The target is a nuclear transport factor 2 family protein from Pelagibacterium.

Target sequence: MDEPERIVTSWCDAITRRDKDAFLGLCHEAVAFYGPEGAGVGHEVVSDWFDAEPMRITIKDMRTDGLTVRLDHHIDWLDANGDVEYEADNAAQIEIRDAKVYSYRRVEEPPHVAEDPVVSP

Starting binder sequence: MRAELEKELPSGLVVRVILELDDETYEILRRKAERLGYLNSEEGSEDPEEREALRKVRVYIQLPPGAEGFTGDDAEDVRLESILRAIEREQ

Modelled complex:
Amino acid sequence: MDEPERIVTSWCDAITRRDKDAFLGLCHEAVAFYGPEGAGVGHEVVSDWFDAEPMRITIKDMRTDGLTVRLDHHIDWLDANGDVEYEADNAAQIEIRDAKVYSYRRVEEPPHVAEDPVVSP
Amino acid sequence: MRAELEKELPSGLVVRVILELDDETYEILRRKAERLGYLNSEEGSEDPEEREALRKVRVYIQLPPGAEGFTGDDAEDVRLESILRAIEREQ
């Protein structure tokens, strides 16, 4: 497993475990999360995202090209009781810099694959 | 403090930037900018207090549809420039 893939695996695992310190420690200081309306940049933005969107990420596949990781994942979004409220299969592109996640961007998916409400990265 | 700015990238793409930071963070960055003239240095900050304050700024960049050429480097550059511009505007 390549170093970028190990970083992405650990990052997804921190999200699933709800380990915020581990998650932020794997995020670059200028990390950018891309959503439908644009991007949020920095640790405070991704900290808010982490708290607002409890999720479980299952990695289905990863392909690495240099410091760019293309990730196919299944996401379960959880309600306050920890039960799955929504789920979807998505692809994402993650850039690595300085051994940390530098950007996270969803790659456009066929509409019928994800019929959930508005999904932010 | 909340500030809204527009930034035109070299590509001609215009993005809207929304910044949010608490008053303590703003005062730290304002004092650093006035005293050092340093916040826009490409070499980065060696000052731990300045670095920590920069980390506490929330930056949201609104992108128009079809902005597929916007990179992480663009996002970082927009963030730093927008913080400096917001501080200068308030002085």

All structures and binding effects described here are predicted by computation, and none is measured in the laboratory.

## Step 1: G72->R

The substitution G72->R, in helix 3 of the binder, is predicted to diminish binding. The glycine hydrogen-bonds through its backbone to target Y102, whereas the arginine variant cannot be placed on the target with confidence. A backbone this close to the target may leave little room for a long side chain. The starting design remains the parent sequence, the best so far and the basis for the next substitution.

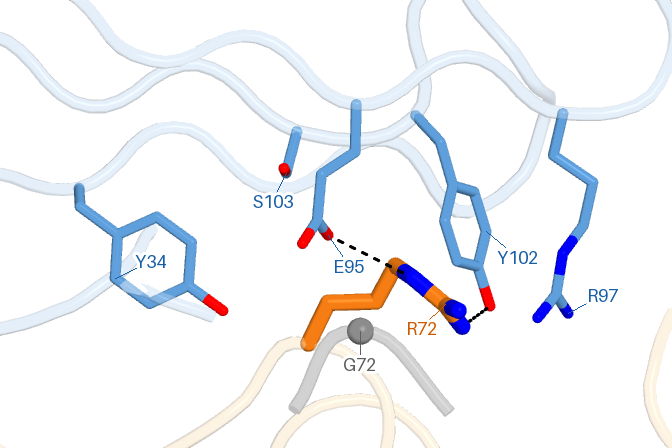
G72->R near target Y34, E95, R97, Y102 and S103, with the old side chain in gray, the new one in orange and target residues in blue. Each close-up shows one of several predicted models, with close polar atoms joined by dashes; a bond that most other predictions lack is treated as absent in the text.

## Step 2: R79->Y

With R79->Y, also in helix 3, the binder is predicted to bind about as well as before. The arginine rests against target V41, and the tyrosine covers both V41 and A30. Elsewhere, binder E76 settles against target Y102, while binder E42 comes near the similarly charged target D98. Gains and costs may cancel, and the substitution is not kept.

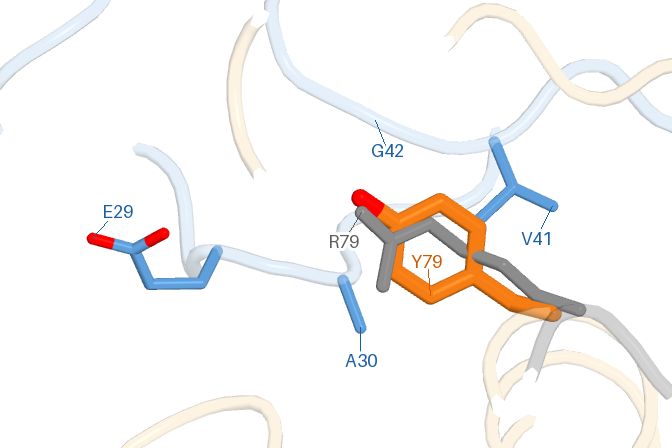
R79->Y with target E29, A30, V41 and G42.

## Step 3: L63->I

L63->I, in the binder loop after strand 3, is expected neither to help nor to hurt. Like leucine, isoleucine lies against target Y34 and G38 and forms a main-chain hydrogen bond with E37. Moving the branch point of the side chain apparently matters little here, and the parent sequence is unchanged.

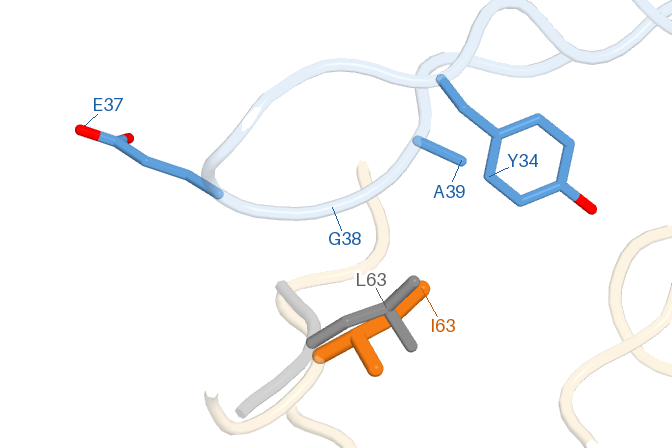
L63->I with target Y34, E37, G38 and A39.

## Step 4: R55->K

A binder carrying R55->K in helix 2 is predicted to bind better. The arginine lies against target E29 and forms a salt bridge with it. Lysine preserves the positive charge and the contact but lacks the salt bridge, so the contacts do not explain the improvement. This variant becomes the parent sequence.

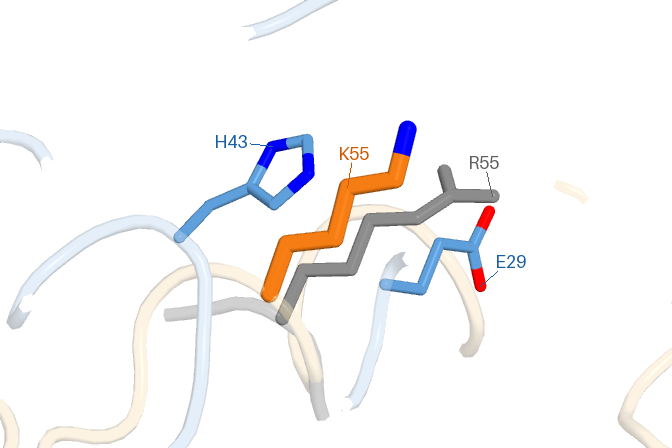
R55->K with target E29 and H43.

## Step 5: G72->Y

G72->Y in helix 3 is expected to hurt. In place of glycine's backbone hydrogen bond to target Y102, the tyrosine contacts target Y34, E95, Y102 and S103 and hydrogen-bonds to Q93. However, binder D73 loses its hydrogen bond to target Y102, and binder I61 comes away from target V41. The ring probably makes room for itself at the expense of the surrounding fit, and glycine stays.

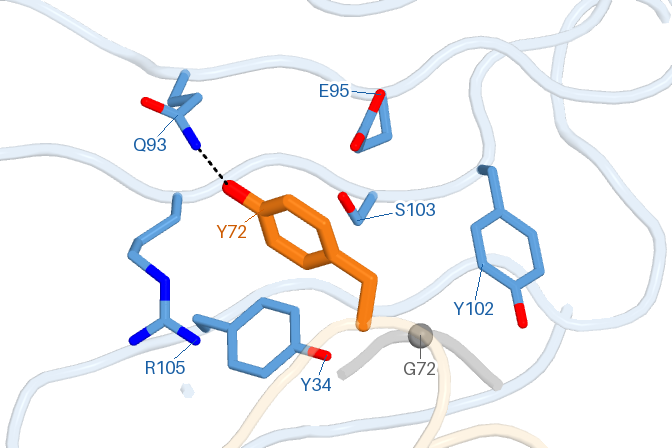
G72->Y with target Y34, Q93, E95, Y102, S103 and R105.

## Step 6: Q62->L

Predicted binding is essentially unchanged by Q62->L in strand 3. The glutamine only grazes target E37, and the leucine is similarly peripheral, brushing E37, G38 and V118. Binder Y60 gains contact with target V118, and binder L63 with target Y34. Position 62 seems too loosely engaged for a nonpolar side chain to pay off, and the substitution is set aside.

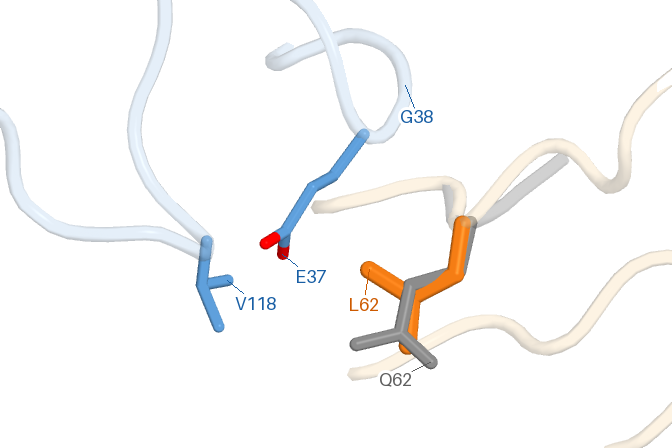
Q62->L with target E37, G38 and V118.

## Step 7: F70->I

F70->I, in the loop before helix 3, is predicted to diminish binding. Both side chains meet target Y34, and the isoleucine variant adds a backbone hydrogen bond to target R105. A flat aromatic ring plausibly fits against the tyrosine better than a smaller, branched side chain does. The parent sequence retains F70.

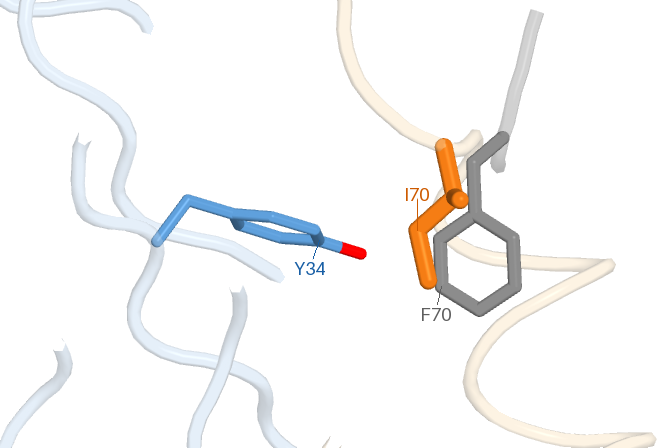
F70->I with target Y34.

## Step 8: R51->K and K55->Y

Together, R51->K and K55->Y in helix 2 are expected to hurt severely. Both original residues lie against target E29, while the double variant has no reliably modelled position on the target. Shortening one basic side chain and removing the charge of the other may weaken attraction to that glutamate, but their effects cannot be separated. Neither is carried forward.

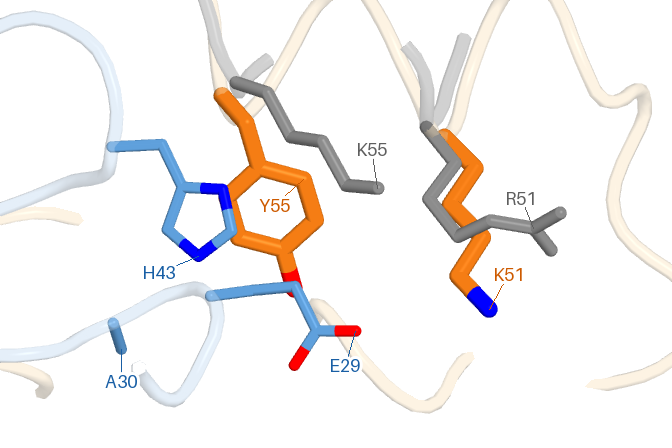
R51->K and K55->Y with target E29, A30 and H43.

## Step 9: R58->I and E76->K

The variant combining R58->I in strand 3 with E76->K in helix 3 is predicted to bind far worse. In the parent sequence, R58 contacts target E44 and V45 and forms salt bridges with E44 and D48. Binder E76 touches target A30, pairs with R97 and hydrogen-bonds to Y102.

No trustworthy arrangement of the complex emerges for the variant. Isoleucine cannot form salt bridges, and lysine would bring a positive charge toward target R97, so either could contribute. Both are discarded.

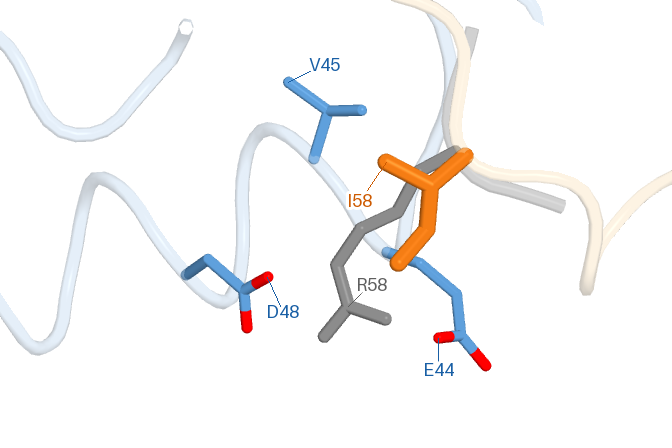
R58->I with target E44, V45 and D48.

## Step 10: R79->F

R79->F in helix 3 is predicted to boost binding. Phenylalanine extends the arginine's contact with target V41 to include A30, and binder K55 gains contact with target H43. A nonpolar ring suits this alanine and valine patch. Tyrosine reaches the same residues without benefit in step 2, perhaps because its hydroxyl is less welcome there, although that parent sequence also differs at position 55. F79 is carried forward.

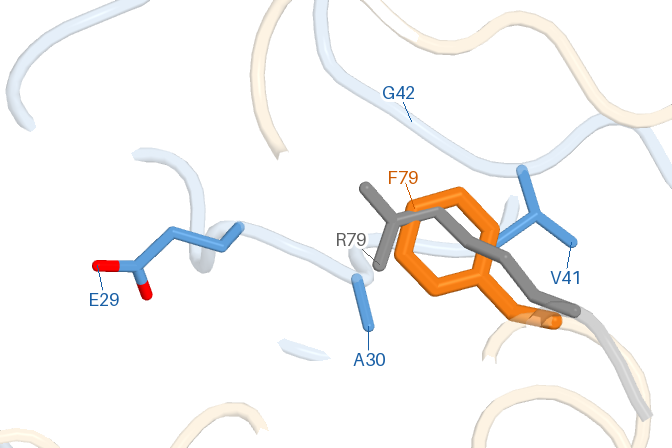
R79->F with target E29, A30, V41 and G42.

## Step 11: K55->R and E76->R

Pairing K55->R in helix 2 with E76->R in helix 3 is expected to hurt. At position 55, the arginine keeps the lysine's contact with target H43, loses that with E29 and approaches the positively charged target K100. At position 76, the arginine still touches target A30 and Y102, but the glutamate's salt bridge to R97 and hydrogen bond to Y102 are gone.

Binder G72 also loses its backbone hydrogen bond to target Y102, while binder L63 and F70 gain interactions with target Y34. Charge reversal beside target R97 is a plausible cause, though it is not tested alone. The parent sequence stands.

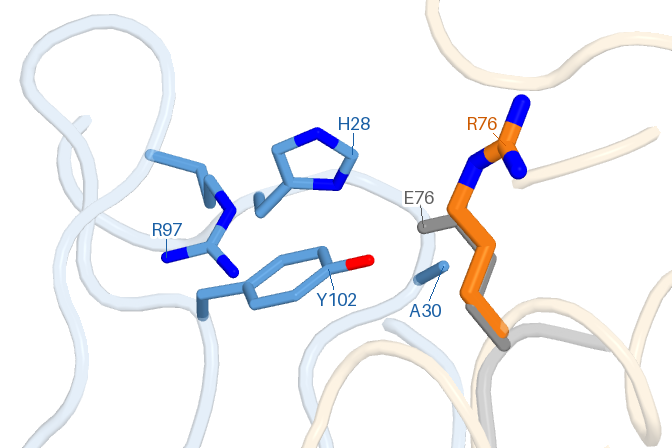
E76->R with target H28, A30, R97 and Y102.

## Step 12: Q62->R

Q62->R in strand 3 is predicted to leave binding about the same. Glutamine skims target E37, and arginine skims E37 and G38 without forming a salt bridge. Binder L63 picks up contact with target Y34, and the backbone of binder G72 hydrogen-bonds to target E95. As with leucine, the side chain at position 62 appears to contribute little, and Q62 is retained.

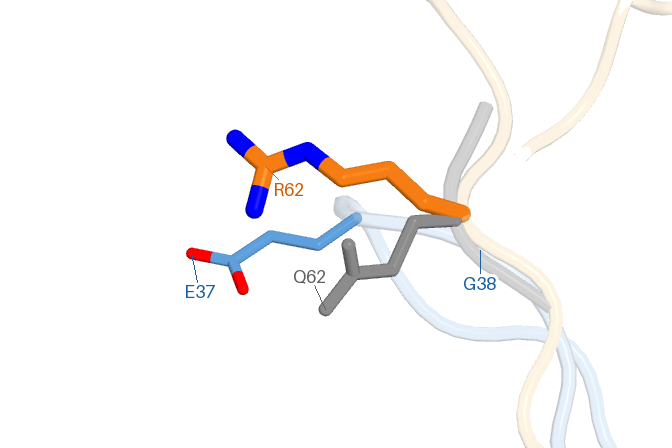
Q62->R with target E37 and G38.

## Step 13: L63->M

No appreciable change in binding is expected from the loop substitution L63->M. Methionine reproduces leucine's main-chain hydrogen bond with target E37 and its contact with G38. That hydrogen bond needs no particular side chain, which may be why leucine, isoleucine and methionine behave alike. The substitution is not adopted.

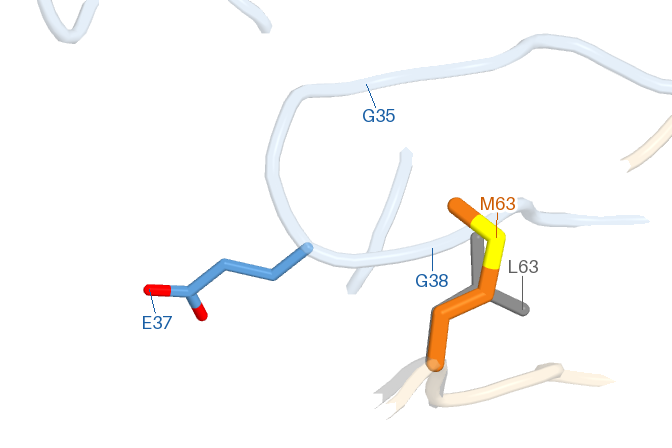
L63->M with target G35, E37 and G38.

## Step 14: K55->R and G72->A

With K55->R in helix 2 and G72->A in helix 3, the binder is predicted to bind better. R55 keeps the lysine's contacts with target E29 and H43 and adds a salt bridge to E29 and a main-chain hydrogen bond with E44, though it sits near the like charge of target K100. The glycine's backbone hydrogen-bonds to target Y34 and Y102. Alanine keeps the bond to Y34 and instead nestles against Y102.

A methyl group may be small enough to fit where arginine and tyrosine are disruptive. Neither substitution can take sole credit, however, and position 55 gives mixed evidence, since lysine is favored in step 4. Both enter the parent sequence.

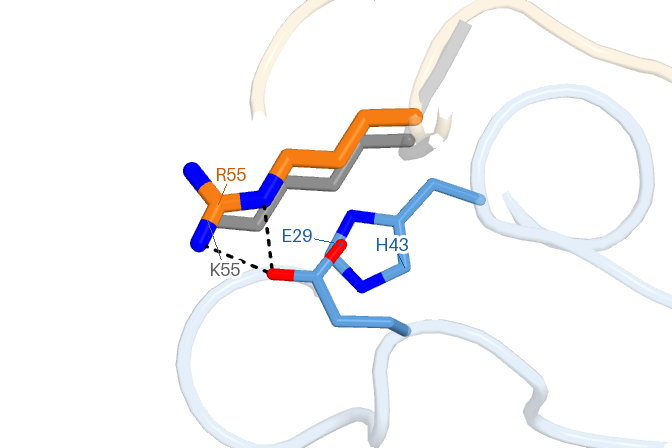
K55->R with target E29 and H43.

## Step 15: S41->P

S41->P, in a binder loop, is predicted to diminish binding. The serine makes glancing contact with target H28 and E29, and the proline has no consistent contact with the target. So small a loss hardly explains the result, but proline restricts the backbone and may distort the loop. The serine stays.

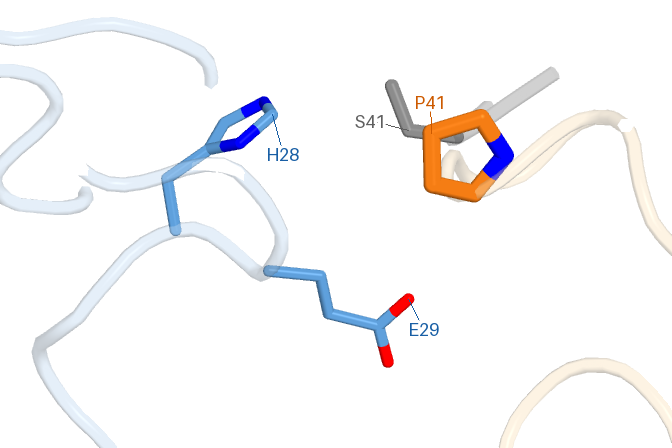
S41->P with target H28 and E29.

## Step 16: T25->S

T25->S in helix 1 is expected to help. Neither threonine nor serine makes sustained contact with the target, so the interface offers no explanation. Any benefit is presumably indirect, perhaps through the binder's own fold. The variant becomes the parent sequence.

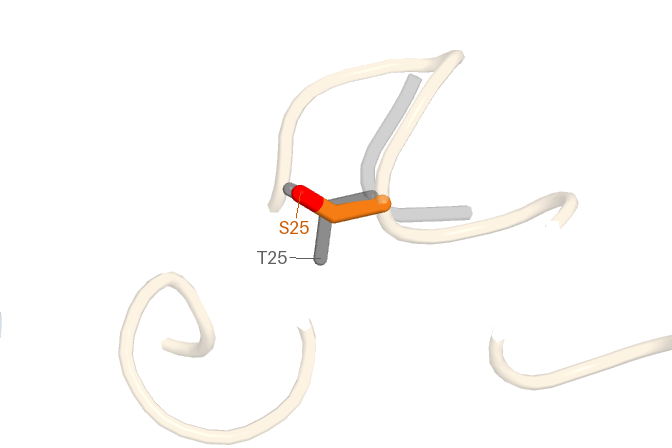
T25->S, with no target residue close enough to be drawn.

## Step 17: A72->K

The A72->K variant, altered in helix 3, is predicted to bind far worse. In this parent sequence, the alanine sits against target Y102, and its backbone hydrogen-bonds to Y34 and Y102. The lysine has no lasting contact with the target. Binder T71 also loses its backbone hydrogen bond to target Y34, and binder D73 its salt bridge to target R97 and hydrogen bond to Y102.

A new contact between binder L63 and target E37 does not compensate. As with arginine and tyrosine, bulk at position 72 seems to unseat the start of helix 3. The substitution is rejected.

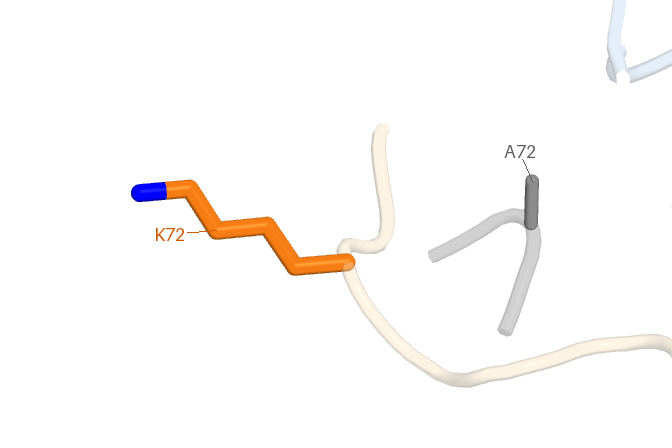
A72->K, with the old binder laid onto the new pose and no target residue close enough to be drawn.

## Step 18: R58->F

R58->F in strand 3 is expected to make little difference. Phenylalanine maintains the arginine's contact with target E44 and V45 but gives up the salt bridges to E44 and D48. Binder Y60 leaves target V45 for G38 and A39, hydrogen-bonding to the G38 backbone. The salt bridges thus appear replaceable, possibly because these new contacts compensate. This also hints that E76->K matters in step 9, although isoleucine may behave differently from phenylalanine. R58 is retained.

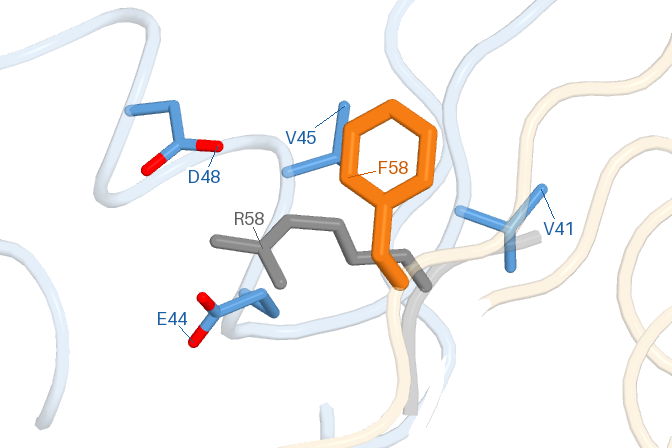
R58->F with target V41, E44, V45 and D48.

## The final design and what the target favors

The best design is the parent sequence from step 16. It differs from the start by T25->S, G72->A and R79->F, with position 55 back at arginine. It is predicted to bind far better than the start, and its interface is modelled with confidence.

Final binder sequence: MRAELEKELPSGLVVRVILELDDESYEILRRKAERLGYLNSEEGSEDPEEREALRKVRVYIQLPPGAEGFTADDAEDVFLESILRAIEREQ

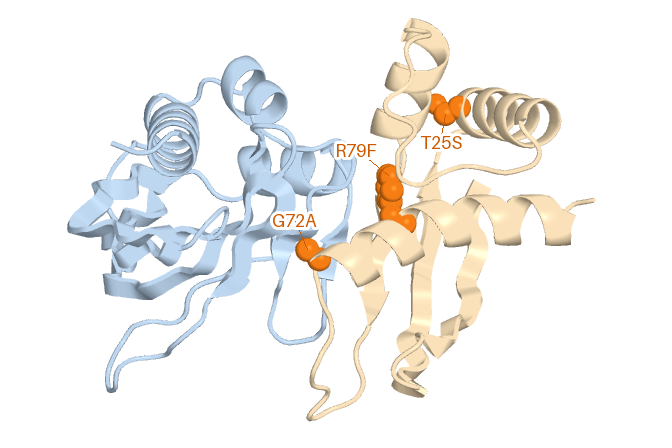
The whole final complex, with the target in pale blue, the binder in pale orange and the side chains that differ from the start as orange spheres.

The predictions favor a binder that pairs its backbone with the target's, through binder V59, I61 and L63 opposite target V41, A39 and E37, respectively. Along this stretch, binder Y60 rests on target V45. Position 62 accepts glutamine, leucine or arginine, position 63 accepts leucine, isoleucine or methionine, and position 58 accepts arginine or phenylalanine against target E44 and V45.

Helix 3 and the loop before it are more selective. The predictions favor phenylalanine at binder position 70 against target Y34, and at position 79 over target A30 and V41. Position 72 calls for glycine or alanine, which lets the backbone there and at T71 approach the target's tyrosines. Acidic binder residues D73 and E76 complement target R97 and hydrogen-bond to Y102. In helix 2, a basic residue at position 55 suits target E29, with no consistent preference between lysine and arginine. Serine is favored over threonine at binder position 25, for reasons the contacts do not reveal.

The predictions argue most clearly against a large side chain at binder position 72, and also against isoleucine at 70 and proline at 41. On evidence from paired substitutions only, they also discourage a positive charge at 76 and the combination of K51 with Y55.